# Fitting a nanobody to a charged and aromatic surface

Charged side chains must find partners when they leave water, while aromatic rings favor close nonpolar cover. A site that mixes the two asks a binder to satisfy both at once. Here that site lay on the helices and loops of a group-specific protein from Bacillaceae.

Target: MFDLEALKEMRRQADEISYACMSRQFFRDEKSLKQALDHICRTLGMFTDMEIKKLKGENIPYDPQSYMRGRMSLAYNAVMNSQEDDQYPA

Starting nanobody: QVQLQESGGGLVQAGSSLRLACAATGSTDNIFIMGWYRQAPGKQRGMVAIIIRNGNTKYADSVKGRFTISRDNAKNTVYLQMNSLKPEDTATYYCHAVSLISVGFGPLAIDYWGQGTQVTVSS

Folding the sequences together gives this model.
Amino acid sequence: MFDLEALKEMRRQADEISYACMSRQFFRDEKSLKQALDHICRTLGMFTDMEIKKLKGENIPYDPQSYMRGRMSLAYNAVMNSQEDDQYPA
Amino acid sequence: QVQLQESGGGLVQAGSSLRLACAATGSTDNIFIMGWYRQAPGKQRGMVAIIIRNGNTKYADSVKGRFTISRDNAKNTVYLQMNSLKPEDTATYYCHAVSLISVGFGPLAIDYWGQGTQVTVSS
Repeated sequence: MFDLEALKEMRRQADEISYACMSRQFFRDEKSLKQALDHICRTLGMFTDMEIKKLKGENIPYDPQSYMRGRMSLAYNAVMNSQEDDQYPA
Repeated sequence: QVQLQESGGGLVQAGSSLRLACAATGSTDNIFIMGWYRQAPGKQRGMVAIIIRNGNTKYADSVKGRFTISRDNAKNTVYLQMNSLKPEDTATYYCHAVSLISVGFGPLAIDYWGQGTQVTVSS
């Protein structure tokens, strides 16, 4: 089960990642962006698998909230901690 | 709505230090980025330093190693410590903030600017 505060923080992280990826102020290191994309896709994969299982009447994975929070944190750090960004114009 | 107030500018000799402060008031909960931009006469406004909600910082190449941005979250205030000042650092320094508001399925970014504080570095 997801709690409200975890959902709010994951939504805030998604908003900040979305903004940072399109901003001139942030870096666009290909490796960091690929890592972030992978983590976000795995987050979406966990959520959609959970919803598929609900629709089929199947058991939900042990802790989808913990998995998704972990993946979102890894994506966030990949985008926000990218190096070499200072070489691009603001 | 966010209001930004700069302070700490002035006239100093080359090699000196200054510390700028920018206090944010109003609806500050959604601020994602705060930072400093500067504009010298005849030049475009350029990024000097930013600090992100997670504490990470970024600097323009021209100020790395000399300037440090920091934040006091309790006061919603960011500081720019400017050391080893050079005449080319002369500019109006503007505080900048970006708030992110959730709209539908994505963010709406709102930019706020201070009125600027003058820094003049004489040789």

All structures and binding outcomes were computed, not measured. Numbering is sequential along each chain. Replacements always refer to the nanobody, and each step was built on and compared with the baseline, the best design so far.

## CDR3 and the contacts around target Y19

Step 1, Y59R/P107F, came out ahead in the prediction and became the baseline. In CDR3, F107 kept proline's contacts with target D15 and S18 and also reached Y19, plausibly through its larger ring. In CDR2, previously unengaged position 59 made a backbone hydrogen bond to target D85, while binder I31 gained one to R12. Either replacement could have contributed.

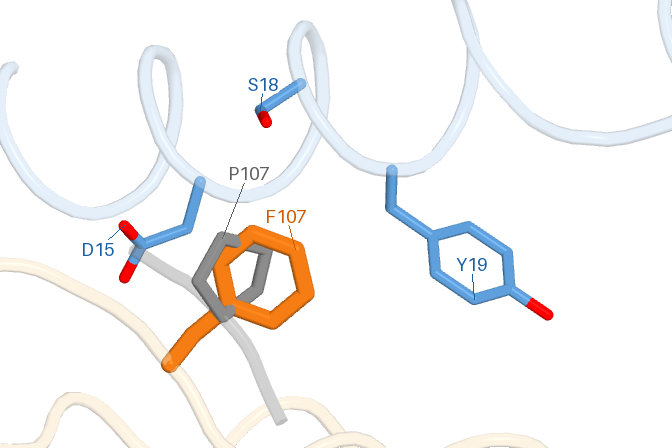
P107F beside target D15, S18 and Y19, with the old side chain gray, the new one orange and the target blue. These views use one predicted model apiece and draw its polar contacts as dashes; the text follows the consensus of the predictions, so the two can differ.

Step 2, F32Y/T57S/F107W, brought a large predicted loss. Y32 in CDR1 added a hydrogen bond to the backbone of target E16, W107 added one to S18, and CDR2 position 57 stayed marginal. However, the backbone bonds from binder D29 and I31 to target R12 vanished, as did the salt bridge from binder R53 to E9. The new bonds apparently could not compensate.

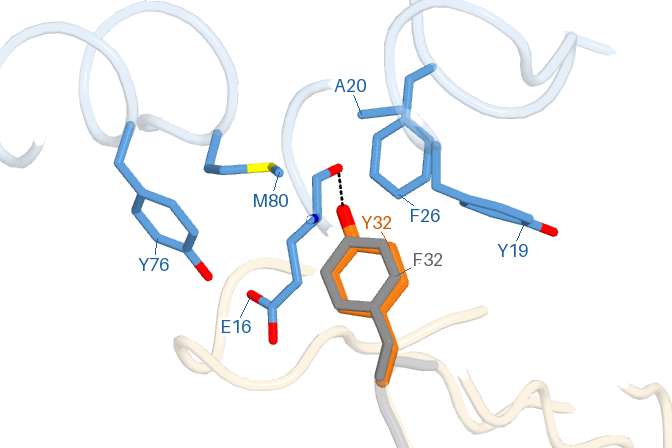
F32Y with target E16, Y19, F26 and M80.

With F32G/H96K/F107D in step 3, predicted binding was sharply reduced. No reliable pose emerged. Binder F32 had nestled among target E16, Y19, F26 and M80, which glycine could hardly cover, and D107 would bring an acid near D15. H96 in CDR3 had lacked a steady contact.

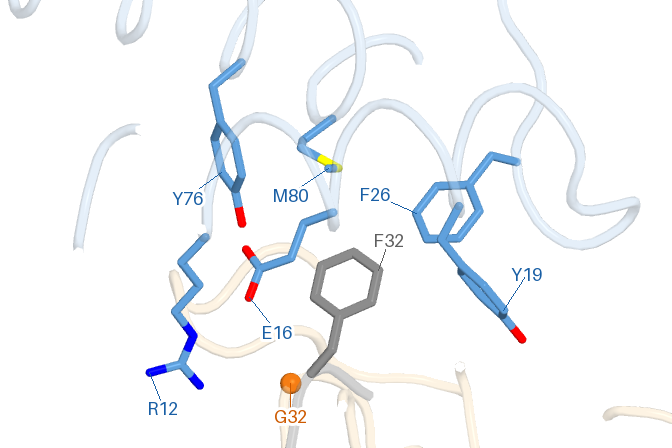
F32G laid onto the baseline pose, near target Y19, F26 and M80.

## CDR2 and the flanking contacts

Step 4, F32K/I52V/T57N, underperformed badly in silico. The model could not place it convincingly. Lysine put a charge where a ring had lain against largely nonpolar residues, and valine shortened a CDR2 side chain touching target F26. Either may have mattered.

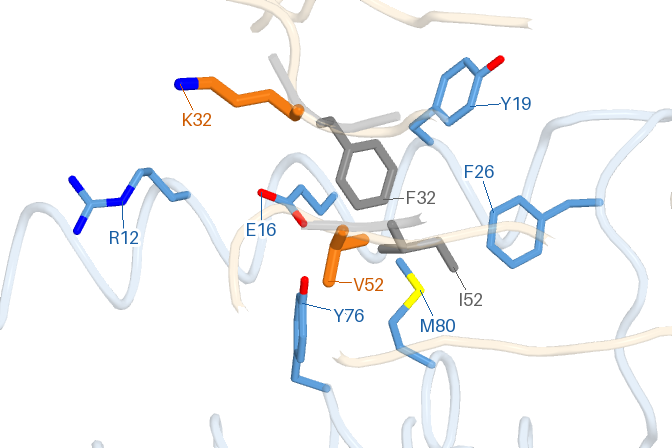
F32K and I52V near target Y19, F26 and M80.

The modelled interaction got weaker in step 5, G55A/K58Y/S102I. In CDR2, A55 remained unengaged and Y58 touched target F26 as lysine had. In CDR3, I102 met target R11 but could not reproduce serine's hydrogen bond to D15. The two backbone bonds to R12 and the E9 salt bridge also disappeared.

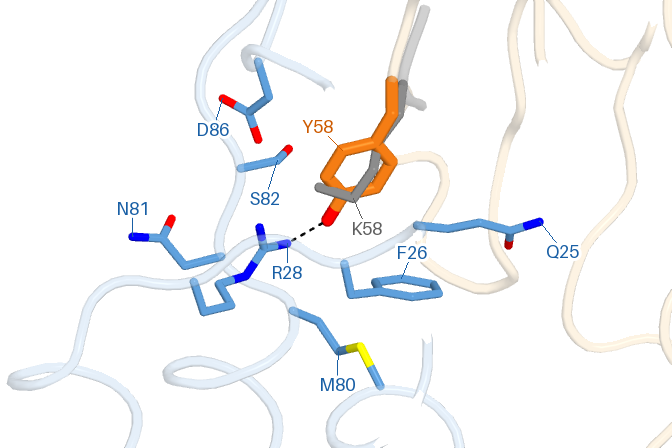
K58Y near target Q25 and F26.

Step 6, N30Y/L100V/S102H, gave a predicted gain and became the baseline. In CDR1, Y30 rested against target R12, which asparagine had only grazed. V100 in CDR3 retained leucine's contacts with D15, E16 and Y19. H102 reached R11 while still hydrogen bonding to D15, a pairing that suits a polar ring. Binder N54 gained a bond to target N77, and G106 lost one to R11. No single replacement could be credited.

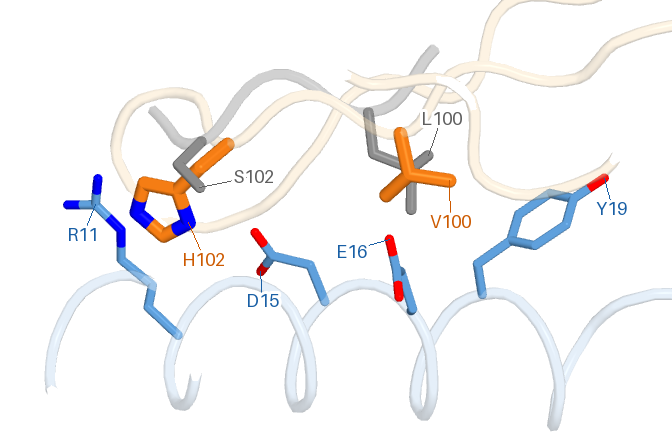
L100V and S102H with target R11, D15, E16 and Y19.

Step 7, N56V/K58L, left predicted binding about unchanged. In CDR2, V56 extended asparagine's contact with target N81 to M80, Q83 and E84, while L58 left F26. Binder T57 and R59 formed backbone bonds to target D85, but the R12 bonds and E9 salt bridge were lost. Gains on one flank seemingly offset losses on the other, and the baseline stayed.

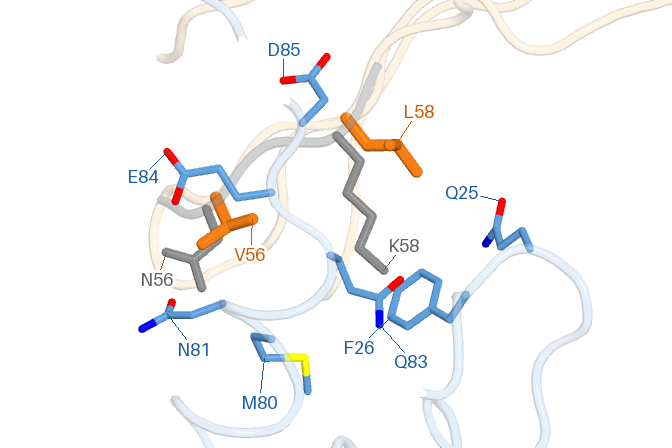
N56V and K58L near target F26, M80, N81, Q83, E84 and D85.

K58L/V98K, in step 8, also performed about level in silico and was not kept. L58 again gave up target F26 for glancing contacts. In CDR3, K98 preserved valine's contact with Y19 and added a hydrogen bond to it, without evident net benefit.

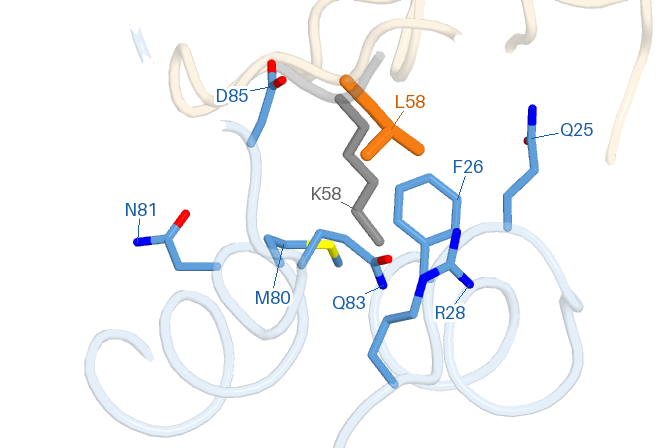
K58L near target Q25, F26, Q83 and D85.

Step 9, K58L/V98K/S99L, made no clear predicted difference and was set aside. L58 now touched target D85, and K98 again bonded to Y19. Neither serine nor leucine at CDR3 position 99 held a steady contact, which probably explained why adding this replacement mattered so little.

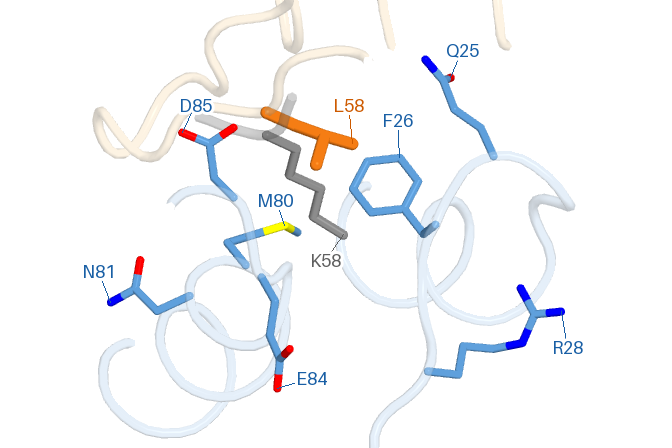
K58L near target F26, E84 and D85.

## The face around target R12, E16 and Y19

Step 10, Y30S/I33E/R53F, fell far behind in the prediction. It had no dependable pose, so any explanation was tentative. Serine removed the ring against target R12, glutamate put a charge where CDR1 had touched F26, and phenylalanine could not replace the salt bridges from R53 in CDR2 to E9 and E16.

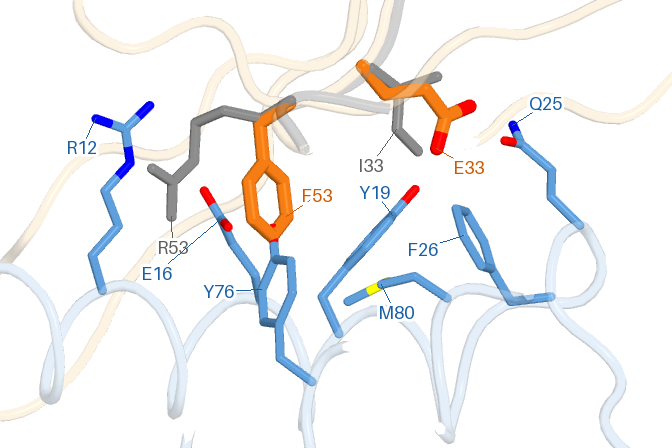
R53F and I33E laid onto the baseline pose, near target R12, E16 and F26.

A large predicted loss followed H96E/V100R/A109F in step 11. The placement of this CDR3 variant was uncertain. H96 had only brushed target Q25, but V100 and A109 had both lain against Y19, where bulkier side chains may not have fitted, despite the acids available to arginine.

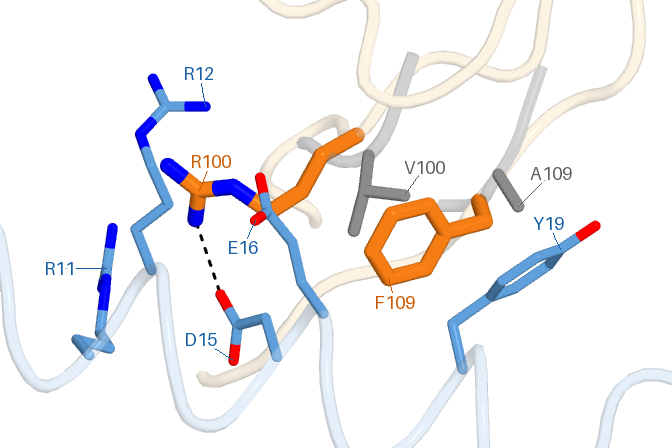
V100R and A109F near target D15, E16 and Y19.

In step 12, I31R/F32P/G106Y, the modelled interaction became much weaker. No trustworthy pose was found. Proline removed the F32 ring and may have distorted CDR1, while arginine added positive charge where I31 had bonded to target R12. Tyrosine added bulk where CDR3 had skimmed D15.

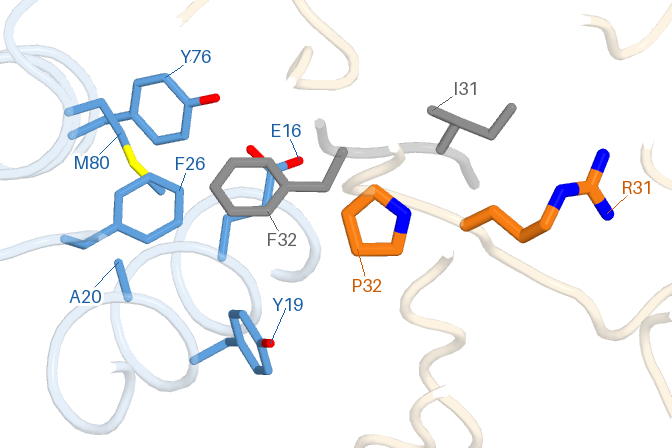
F32P and I31R near target E16, Y19 and F26.

Step 13, H102T/F107P, underperformed in silico. T102 kept the hydrogen bond to target D15 but lost R11, and restoring proline gave up Y19. Framework K64 newly touched target D85, but the result suggested that at least one of the two CDR3 rings was useful.

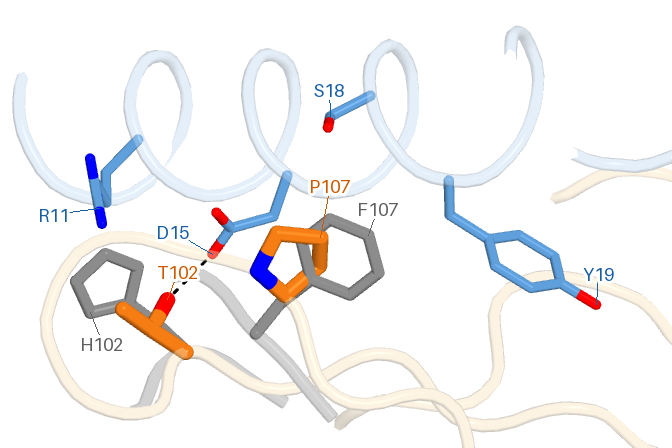
F107P and H102T with target R11, D15, S18 and Y19.

## CDR2 and the loops around target F26 and D85

Predicted binding improved in step 14, I33V/N56V/K58L, which became the baseline. V56 spread over target M80, N81, Q83 and E84, L58 moved from F26 to F27, and the D85 backbone bonds of step 7 returned. This time the R12 bonds and E9 salt bridge survived. Only I33V distinguished the two variants, so the smaller CDR1 side chain, still touching F26, may have let both flanks settle together.

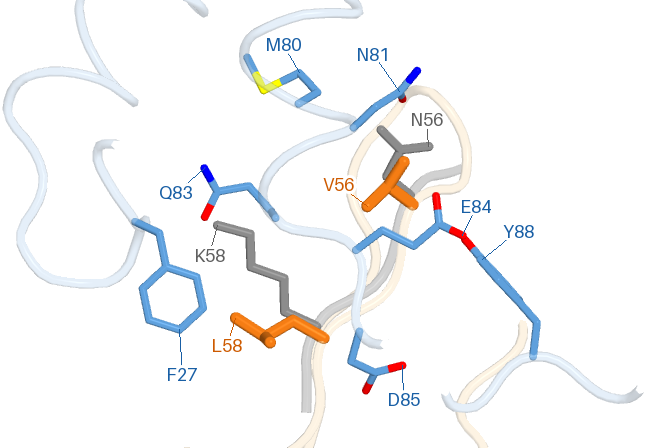
N56V and K58L with target F27, M80, N81, Q83 and E84.

Step 15, Y30R/V56E/R59I, came out far behind in the prediction. R30 scarcely met the like-charged target R12. E56 lost Q83 and E84, perhaps repelled by the acidic loop, and I59 lost arginine's salt bridge and backbone bond to D85. Binder I52, N54 and T57 also shed contacts.

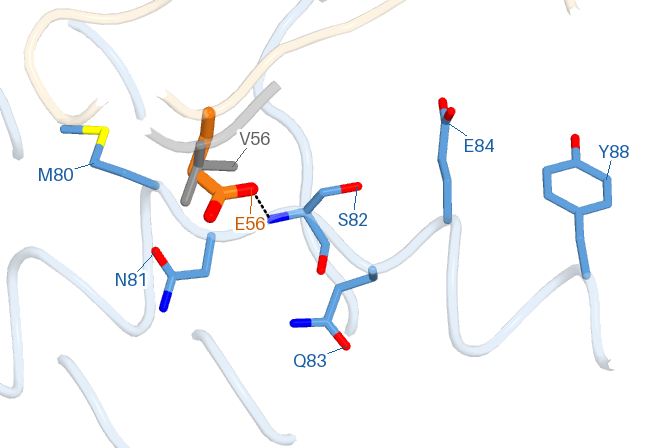
V56E near target M80, N81, Q83 and E84.

Step 16, N54Y/L58I/F107I, produced a predicted loss. In CDR2, Y54 still touched target Y76 but traded hydrogen bonds to N77 and N81 for one to E9. I58 shifted from F27 to F26 and Q83, and binder V33 lost F26. I107 kept phenylalanine's partners, so the contacts did not reveal its share.

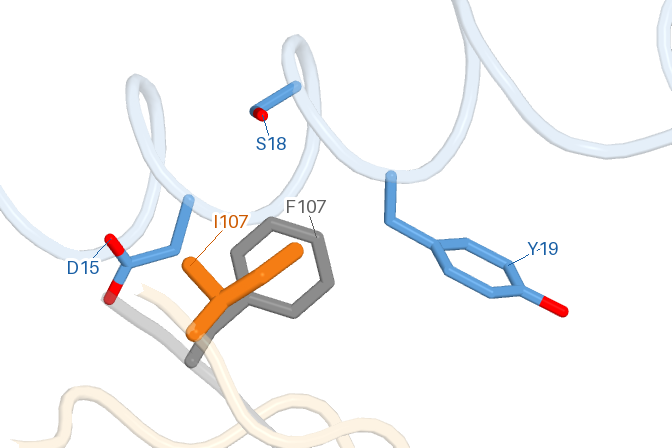
F107I with target D15, S18 and Y19.

## The whole interface

The best design came from step 14 and carried N30Y/I33V/N56V/K58L/Y59R/L100V/S102H/P107F. It far outperformed the start in silico, with moderate confidence in its modelled interface.

Final nanobody: QVQLQESGGGLVQAGSSLRLACAATGSTDYIFVMGWYRQAPGKQRGMVAIIIRNGVTLRADSVKGRFTISRDNAKNTVYLQMNSLKPEDTATYYCHAVSVIHVGFGFLAIDYWGQGTQVTVSS

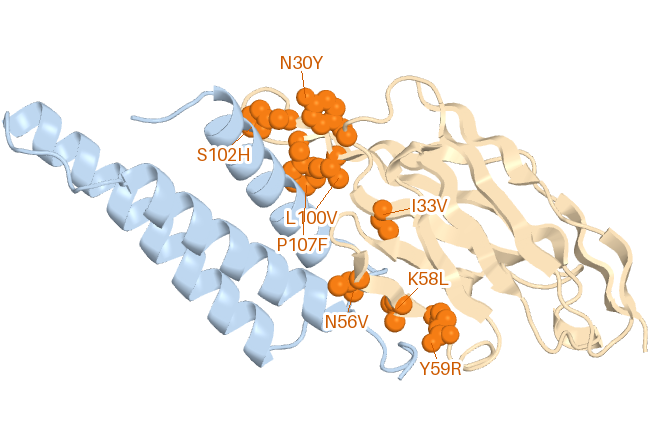
The final complex, with the target pale blue, the binder pale orange and the replaced side chains as orange spheres.

The predictions favored a nonpolar center, with binder F32 against target Y19, F26 and M80, V33 and I52 on F26, and compact V100 and A109 beside Y19. Around it, they favored rings: Y30 on target R12, F107 reaching Y19, and polar H102 spanning R11 and D15. In CDR2, they favored R53 pairing with target E9 and E16, N54 bonding to N77 and N81, hydrophobic V56 and L58 together with V33, and R59 pairing with D85.

Because replacements came in groups, the cautions remain inferences. The predictions argued against replacing F32, adding charge at binder position 33, crowding target Y19, and placing like charges beside R12 or the acidic loop. New contacts brought no predicted gain when the R12 backbone bonds and E9 salt bridge were lost.